Interviewer: The target is a pentapeptide repeat-containing protein from Bacteroidota: MERIFIEDQDFDSRNMADFKWGYITYDHCAFTDCDLSNTDLSSIHFMDCRFTACNISNAKLQKTAFRNVYFKDCKMMGLLFDDCDDFLFEAGFEGCVLNFSSFARRKMKNTRFDNCTLSEVNFTLADLTSAIFEKCDLTGARFENTSLEKADFRTAYNYSINPEANKLKKAKFSLEGLPGLLEKYGIVIEI

The starting binder is a nanobody, numbered sequentially along its chain: QVQLQESGGGLVQAGGSLRLSCAASGNDFSLNNMGWYRQAPGKERELVAGITNGGIKYYADSVKGRFTISRDNAKNTVYLQMNSLKPEDTAVYYCAVLRAPVAQEASDAAYWGQGTQVTVSS

A model of the two together, with the target as the first chain:
Amino acid sequence: MERIFIEDQDFDSRNMADFKWGYITYDHCAFTDCDLSNTDLSSIHFMDCRFTACNISNAKLQKTAFRNVYFKDCKMMGLLFDDCDDFLFEAGFEGCVLNFSSFARRKMKNTRFDNCTLSEVNFTLADLTSAIFEKCDLTGARFENTSLEKADFRTAYNYSINPEANKLKKAKFSLEGLPGLLEKYGIVIEI
Amino acid sequence: QVQLQESGGGLVQAGGSLRLSCAASGNDFSLNNMGWYRQAPGKERELVAGITNGGIKYYADSVKGRFTISRDNAKNTVYLQMNSLKPEDTAVYYCAVLRAPVAQEASDAAYWGQGTQVTVSS
Repeated sequence: MERIFIEDQDFDSRNMADFKWGYITYDHCAFTDCDLSNTDLSSIHFMDCRFTACNISNAKLQKTAFRNVYFKDCKMMGLLFDDCDDFLFEAGFEGCVLNFSSFARRKMKNTRFDNCTLSEVNFTLADLTSAIFEKCDLTGARFENTSLEKADFRTAYNYSINPEANKLKKAKFSLEGLPGLLEKYGIVIEI
Repeated sequence: QVQLQESGGGLVQAGGSLRLSCAASGNDFSLNNMGWYRQAPGKERELVAGITNGGIKYYADSVKGRFTISRDNAKNTVYLQMNSLKPEDTAVYYCAVLRAPVAQEASDAAYWGQGTQVTVSS
């Protein structure tokens, strides 16, 4: 089956009806106010695409490619980015809800999360070198054997990161957030 | 029933261009999703390009950047502009009415034209 190619198209709820998902590349496409929840996006390639105000929660991402993709104001709960194609993976996130999603083992250097909710997100074994978590809620987010060198947490909150289990060289934290590095020690911090 | 008649095929040198036309009968052409398929000798019929009733165009990766699908609903006609033709483009080209907006397999076609031969010499 030959891959089909769609370029320079804008999609919304009006023109997505009855669309058959399959062996497709979307190049320079924009998706606005689309409901892709619970959709099988397996083997789909997104190149230079933007998603705005979309619901992508619980979509299947087996071998899905995200190459220079930007998500703004999207609901992206329960996504397994672990299953994505590795080649040239690159995504940015602004105003997104990513709760219960996983980026385990994902190579994500320089990735930016802006004003995102990342509750219970799995970053185990991810490479987040120089990543930025600007104004992000990291309640219950899991960092185990994660490279966080030079990562920026200065405006992030509610994180719990064990310094002995993660690479934190030159990572940036606010003073208010430092208790999140100490939770594993069971100490009492009084303010 | 819909009847489809292709035209514009022929012999062309590599690097050349052809424009295929497909005239459709019936009153509901503007509601139809349309496609072009091709069948080379010894191969299965494969999708070349499609166009939805809303005007969204899509292409097989092998023809992207060289072929352009279009439609004229006033004339009940779909077109395939084929540029930078290669010997590998040699096939019988079929116009089809599609069962769904996006097609990938021959089973996605509901009605077929009779086909027009395109031969690209090196």

Where do they meet?

Designer: Near the target's N-terminus, across its first strands, a short helix and the loop from A17 to Y23. The nanobody uses CDR2, the adjoining framework and CDR3. All structures and binding changes here are computed predictions, not measurements.

Interviewer: What does I56M/Y58V do to the nanobody's CDR2?

Designer: I56 rests against target Q9, F11 and N15, and Y58 against target I4 and I6. The design is predicted to bind worse and has no reliable pose. Valine may be too short to cover those isoleucines, though methionine could also be responsible.

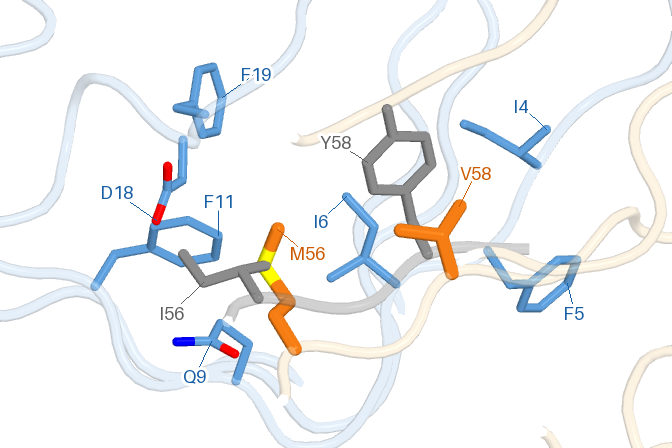
I56M/Y58V near target I4, I6, Q9 and F11, with old side chains gray, new ones orange and target residues blue. Only one of the repeated predictions is pictured each time, with dashes for its possible hydrogen bonds; some don't hold up in repeat predictions, and the text doesn't count them.

Interviewer: And Y59R/A100S?

Designer: Y59 hydrogen-bonds to target F5, backbone to backbone, while A100 in CDR3 has no lasting contact. The pair is predicted to strengthen binding and becomes the running best. R59 keeps that bond and S100 finds no steady partner, so the contacts leave the gain unexplained.

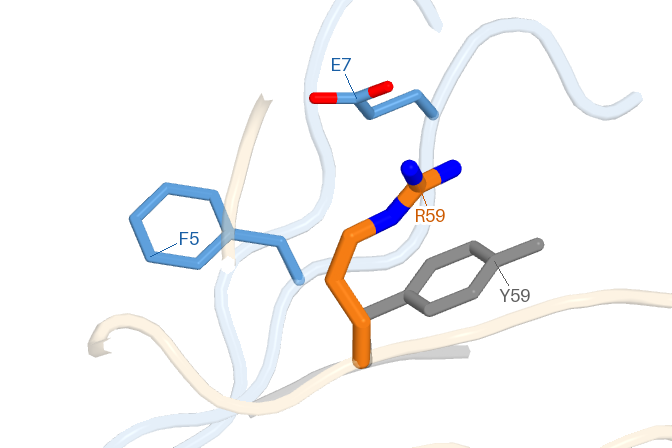
Y59R beside target F5 and E7.

Interviewer: What about Y58F/E105R?

Designer: Y58 covers target I4 and I6, and E105 in CDR3 touches target M1. This design is predicted to bind worse. Both replacements keep those contacts, but framework K64 leaves target F5. The charge reversal might matter, though neither mutation is isolated.

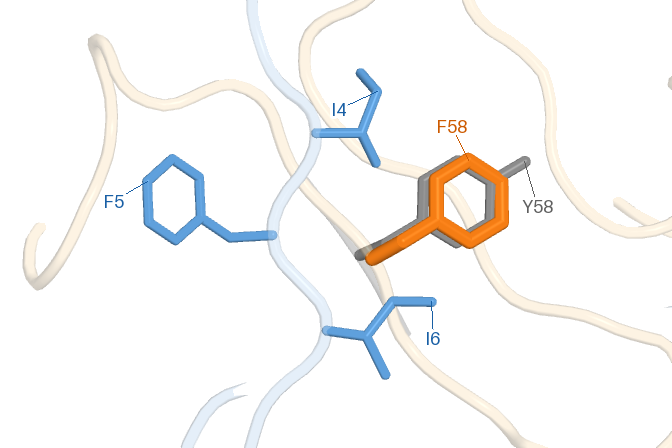
Y58F beside target I4, F5 and I6.

Interviewer: How does G54N/K57Y/V102I/Q104R fare?

Designer: In CDR2, G54 has no steady contact and K57 grazes target F5 and I6. In CDR3, V102 contacts target K20, while Q104 touches target M1, I4 and K20 and hydrogen-bonds to Y23's backbone. The design is predicted to bind better, so all four carry forward.

N54 brushes target R14 and N15, Y57 lies against target Q9 and bonds to it through its own backbone, and I102 meets target W21. R104 hydrogen-bonds to the target backbone at E2, G22 and Y23. These additions plausibly outweigh a few contacts lost elsewhere, but the credit is shared.

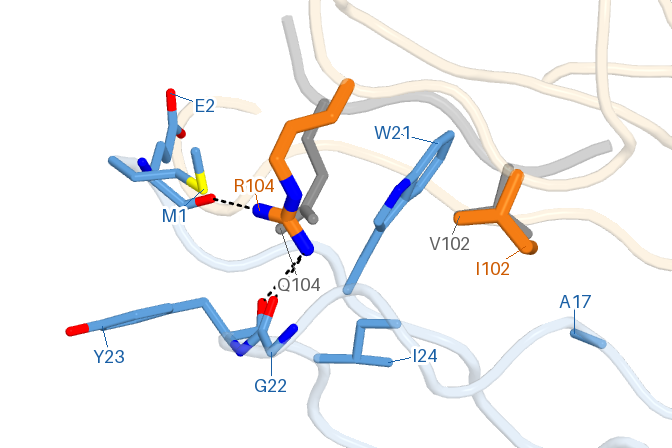
Q104R and V102I near target M1, E2, W21, G22 and Y23.

Interviewer: What happens with N54G/R59Y?

Designer: N54 lightly touches the target's helix, and R59 by now has a salt bridge with target E7. Reverting both is predicted to weaken binding greatly. The backbone bond to target F5 survives, but the helix contact and salt bridge go, and K64 leaves target E7. Those losses may together explain it.

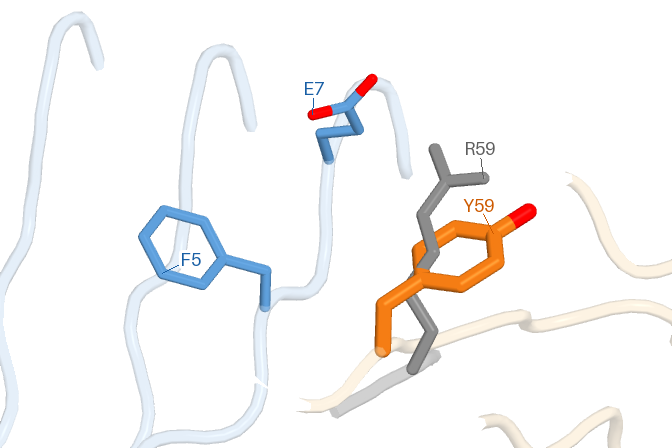
R59Y beside target F5 and E7.

Interviewer: And Y58F/R104F?

Designer: Y58 sits on target I4 and I6, and R104 combines its three backbone partners with packing around target M1, I4, W21 and Y23. The pair is predicted to bind better and becomes the running best.

F58 keeps both isoleucines. F104 gives up the hydrogen bonds and nestles among target M1, I4, K20, G22, Y23 and I24, while the nanobody's P101 and I102 gain target F19. Burying a ring probably suits this partly hydrophobic surface, although Y58F may contribute.

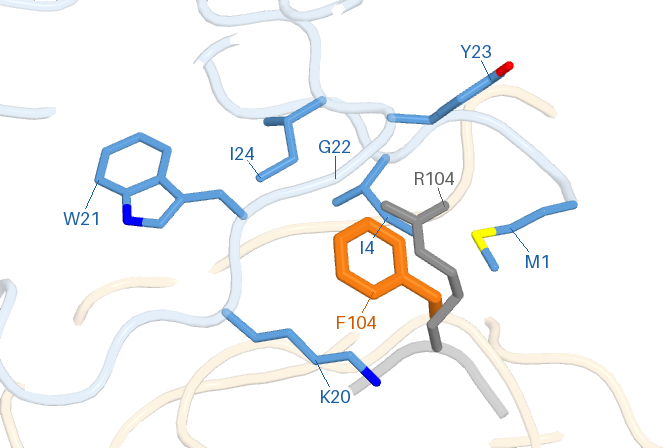
R104F among target M1, I4, K20, G22, Y23 and I24.

Interviewer: What does Y57D/I102V do?

Designer: Y57 holds target Q9, and I102 touches target F19. Binding is predicted to be much weaker, with no dependable pose. Valine served at 102 earlier, so I suspect the aspartate, which removes a ring and adds negative charge near target E7.

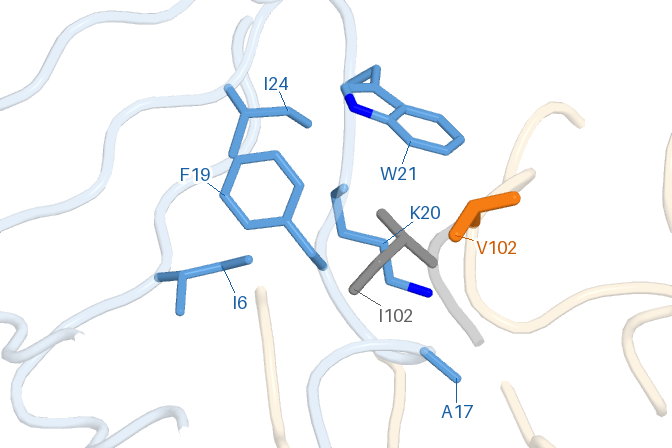
I102V near target I6, F19, K20 and I24.

Interviewer: And F58Y/F104Q?

Designer: F58 covers target I4 and I6, and F104 spans the target's N-terminus and loop. The design is predicted to bind worse. Y58 retains its partners, but Q104 packs only against target M1 and I4, with a hydrogen bond to Y23's backbone. I56 also loses target N15. Reduced packing at 104 seems the likelier cause.

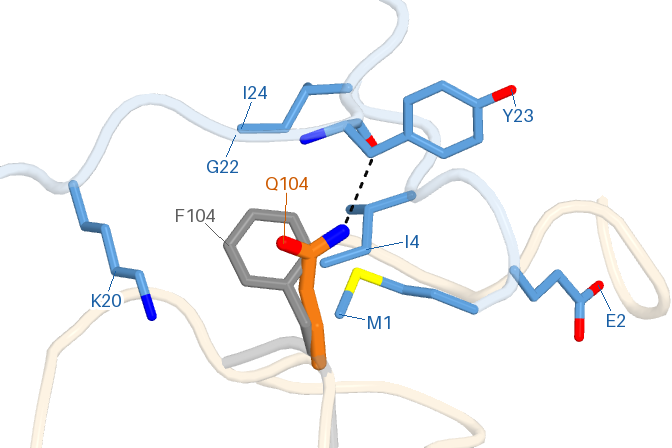
F104Q near target M1, I4, K20 and Y23.

Interviewer: How about Y57I/D108A?

Designer: Y57 lies on target Q9, and D108 in CDR3 forms a salt bridge with target K20. The mutations are predicted to weaken binding sharply, leaving the pose uncertain. Isoleucine lacks tyrosine's flat face and alanine cannot pair with lysine, and either loss could matter.

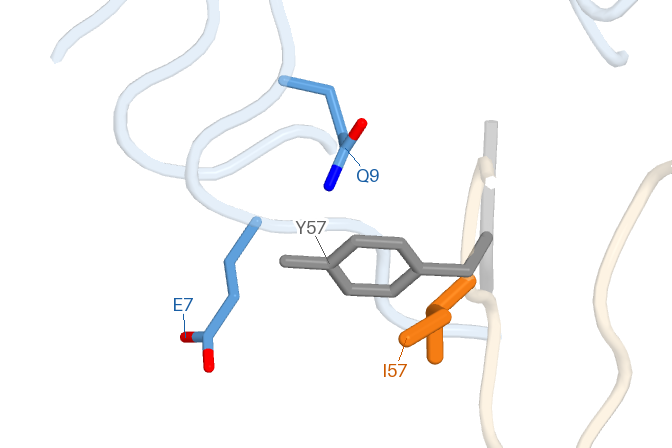
Y57I beside target E7 and Q9.

Interviewer: What comes of I56T/F58Q?

Designer: I56 contacts target F11 and N15, and F58 the target's I4 and I6. This design is predicted to bind far worse, and no convincing pose emerges. Both mutations put polar groups against hydrophobic side chains, where shedding water probably earns little in return.

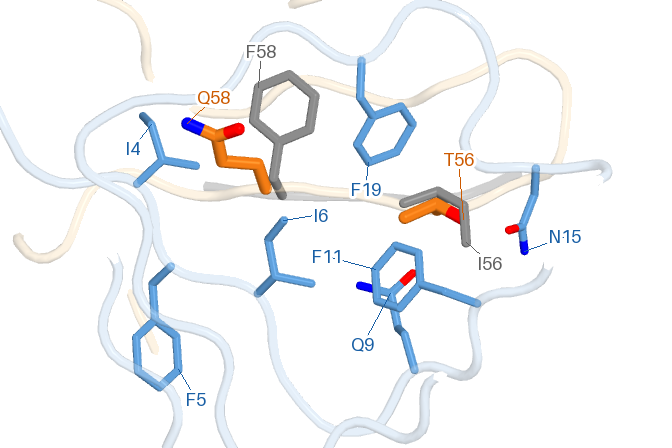
I56T/F58Q laid onto the earlier design's pose, near target I4, I6, F11 and N15.

Interviewer: And P101F/F104I in CDR3?

Designer: P101 leans on target D18 and F19, and F104 reaches from target M1 to I24. Predicted binding falls steeply, and the placement becomes unreliable. Losing proline may loosen the loop, or branched isoleucine may fit poorly where the ring lay.

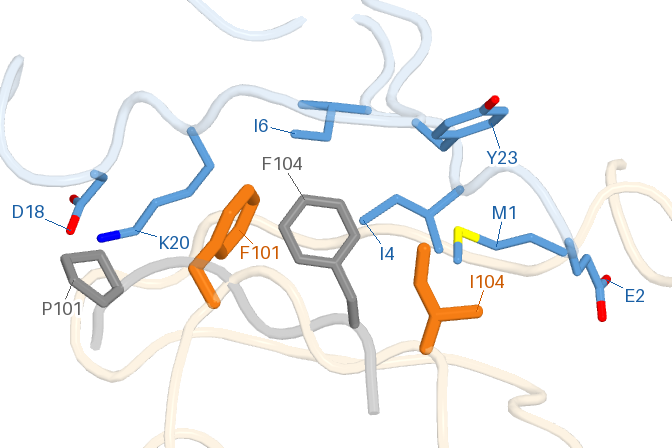
P101F/F104I near target M1, I4, D18, K20 and Y23.

Interviewer: What about I56V/R59Q?

Designer: I56 touches target F11 and N15. R59 has its backbone bond to target F5, but no steady salt bridge in this running best. The design is predicted to bind about the same and is not kept. V56 and Q59 preserve those contacts, suggesting that a smaller hydrophobe suffices at 56 and that arginine is not essential for a backbone bond.

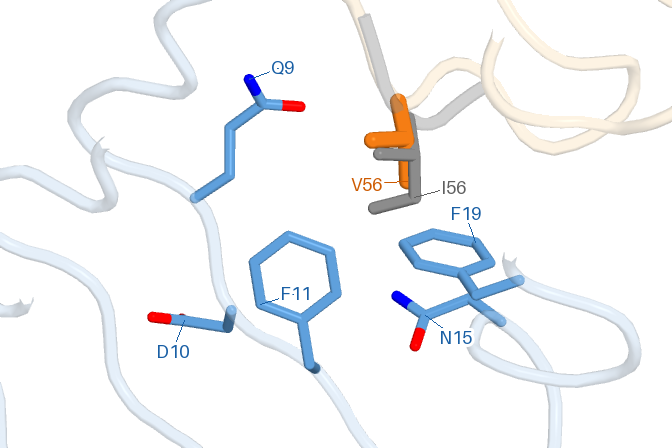
I56V near target Q9, F11 and N15.

Interviewer: How does F58A/D108Q turn out?

Designer: F58 covers the target's I4 and I6, and D108 pairs with target K20. Much weaker binding is predicted, without a trustworthy pose. Alanine would leave the isoleucines uncovered and glutamine removes the charge, so both are plausible causes.

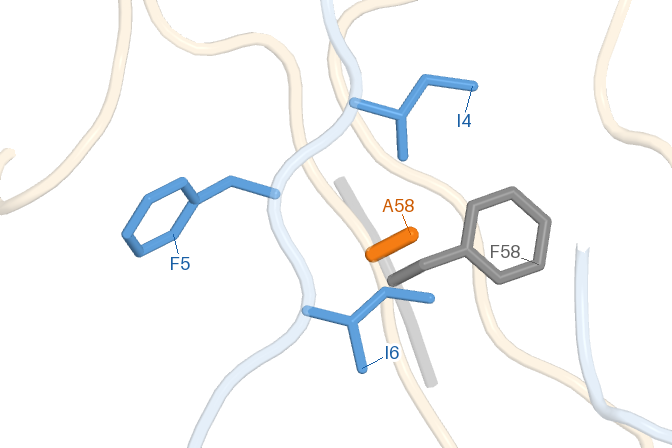
F58A beside target I4, F5 and I6.

Interviewer: And Y57R/D108E?

Designer: Y57 packs against and bonds to target Q9, while D108 pairs with target K20. The design is predicted to bind far worse. E108 keeps the salt bridge, but R57 only skims target F5, I6, E7 and Q9. P101 loses target F19, and F104 loses target G22, despite gains elsewhere. That points toward the missing tyrosine, though the longer acid might also shift CDR3.

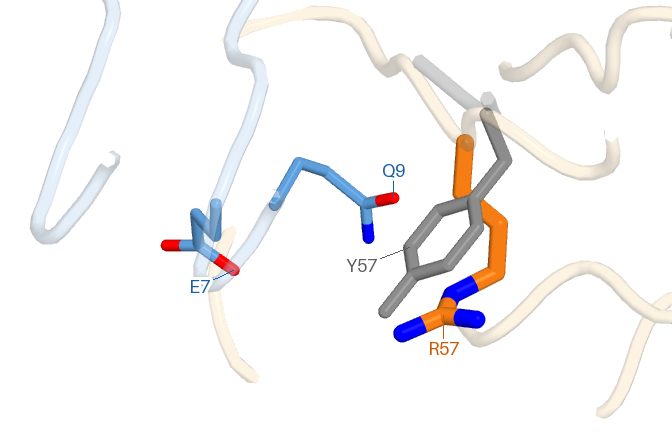
Y57R beside target E7 and Q9.

Interviewer: What does F58E/I102F do?

Designer: F58 rests on target I4 and I6, and I102 on target F19. The pair is predicted to weaken binding severely, and the model settles on no clear pose. A charge against two isoleucines is probably costly, and a ring at 102 may crowd the target's loop.

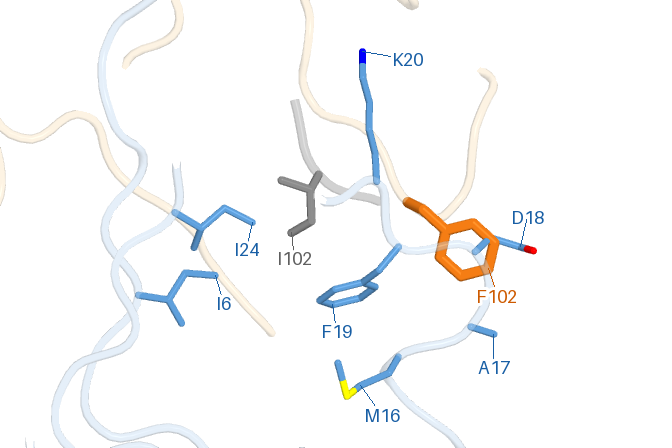
I102F laid onto the earlier design's pose, near target I6, F19, K20 and I24.

Interviewer: And I102L/E105D?

Designer: I102 touches target F19, and E105 only brushes target M1. This design is predicted to bind better and becomes the running best. L102 reaches target I4 as well as F19, while D105 remains marginal. Leucine's different branching may fill the space better, though its effect is not isolated.

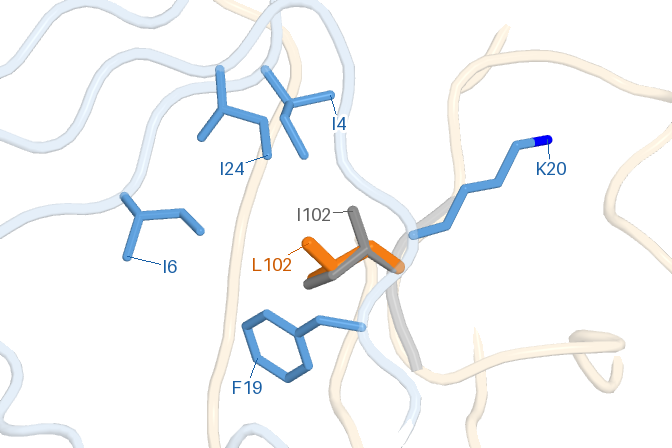
I102L near target I4, I6 and F19.

Interviewer: What does F58Y/F104Q do in this background?

Designer: F58 covers target I4 and I6, and F104 touches target M1, I4, K20, G22 and I24. Here the pair is predicted to bind far worse. Y58 keeps its contacts, but Q104 retains only target M1, without its earlier hydrogen bond. That again suggests the ring at 104 matters.

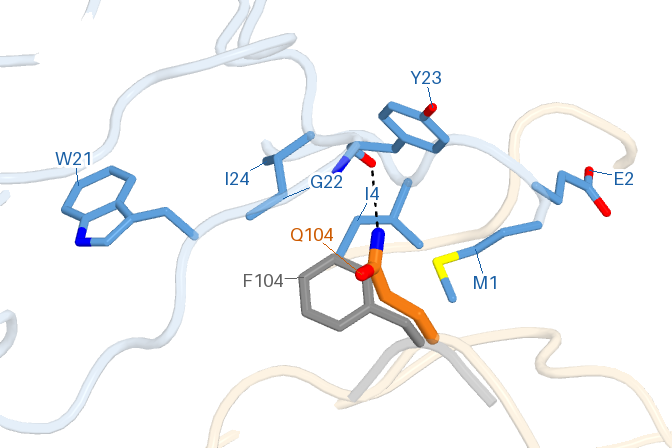
F104Q near target M1, I4, G22 and I24.

Interviewer: Which design is best overall?

Designer: The one from I102L/E105D, which carries G54N/K57Y/Y58F/Y59R/A100S/V102L/Q104F/E105D relative to the start. It is predicted to bind far better than the starting nanobody, with a confidently modelled interface. Its sequence is: QVQLQESGGGLVQAGGSLRLSCAASGNDFSLNNMGWYRQAPGKERELVAGITNNGIYFRADSVKGRFTISRDNAKNTVYLQMNSLKPEDTAVYYCAVLRSPLAFDASDAAYWGQGTQVTVSS

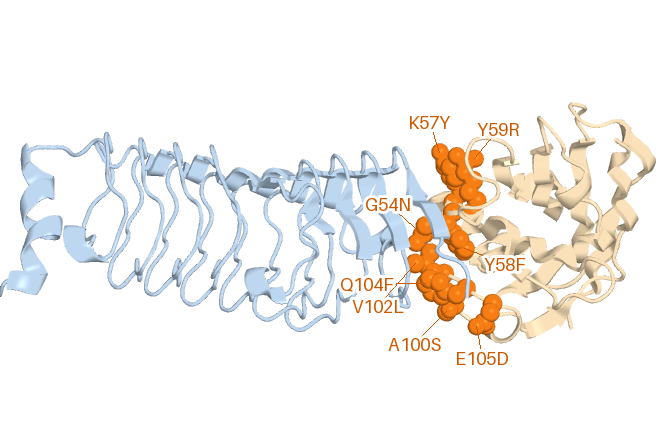
The final complex, with the target pale blue, the binder pale orange and side chains that differ from the start as orange spheres.

Interviewer: What does this target want from a binder?

Designer: The predictions favor hydrophobic cover around target I4, resting on backbone pairing. On the nanobody, that means an aromatic ring at 58 over target I4 and I6, phenylalanine at 104 between the target's N-terminus and loop, and leucine at 102 against target I4 and F19. Residues 59 and 61 pair with the target backbone at F5 and R3.

Around that core, they favor tyrosine at 57 on target Q9, isoleucine or valine at 56 on target F11, asparagine at 54 by target N15, proline at 101, and aspartate at 108 for target K20. R59 can bridge to target E7, although glutamine appears tolerated there.

They argue against small or polar side chains at 58, replacing the rings at 57 and 104, extra bulk at 101 or 102, and neutralizing 108. Every design changes at least two residues, so these preferences are inferences, best supported at 57, 58 and 104, where the pattern repeats.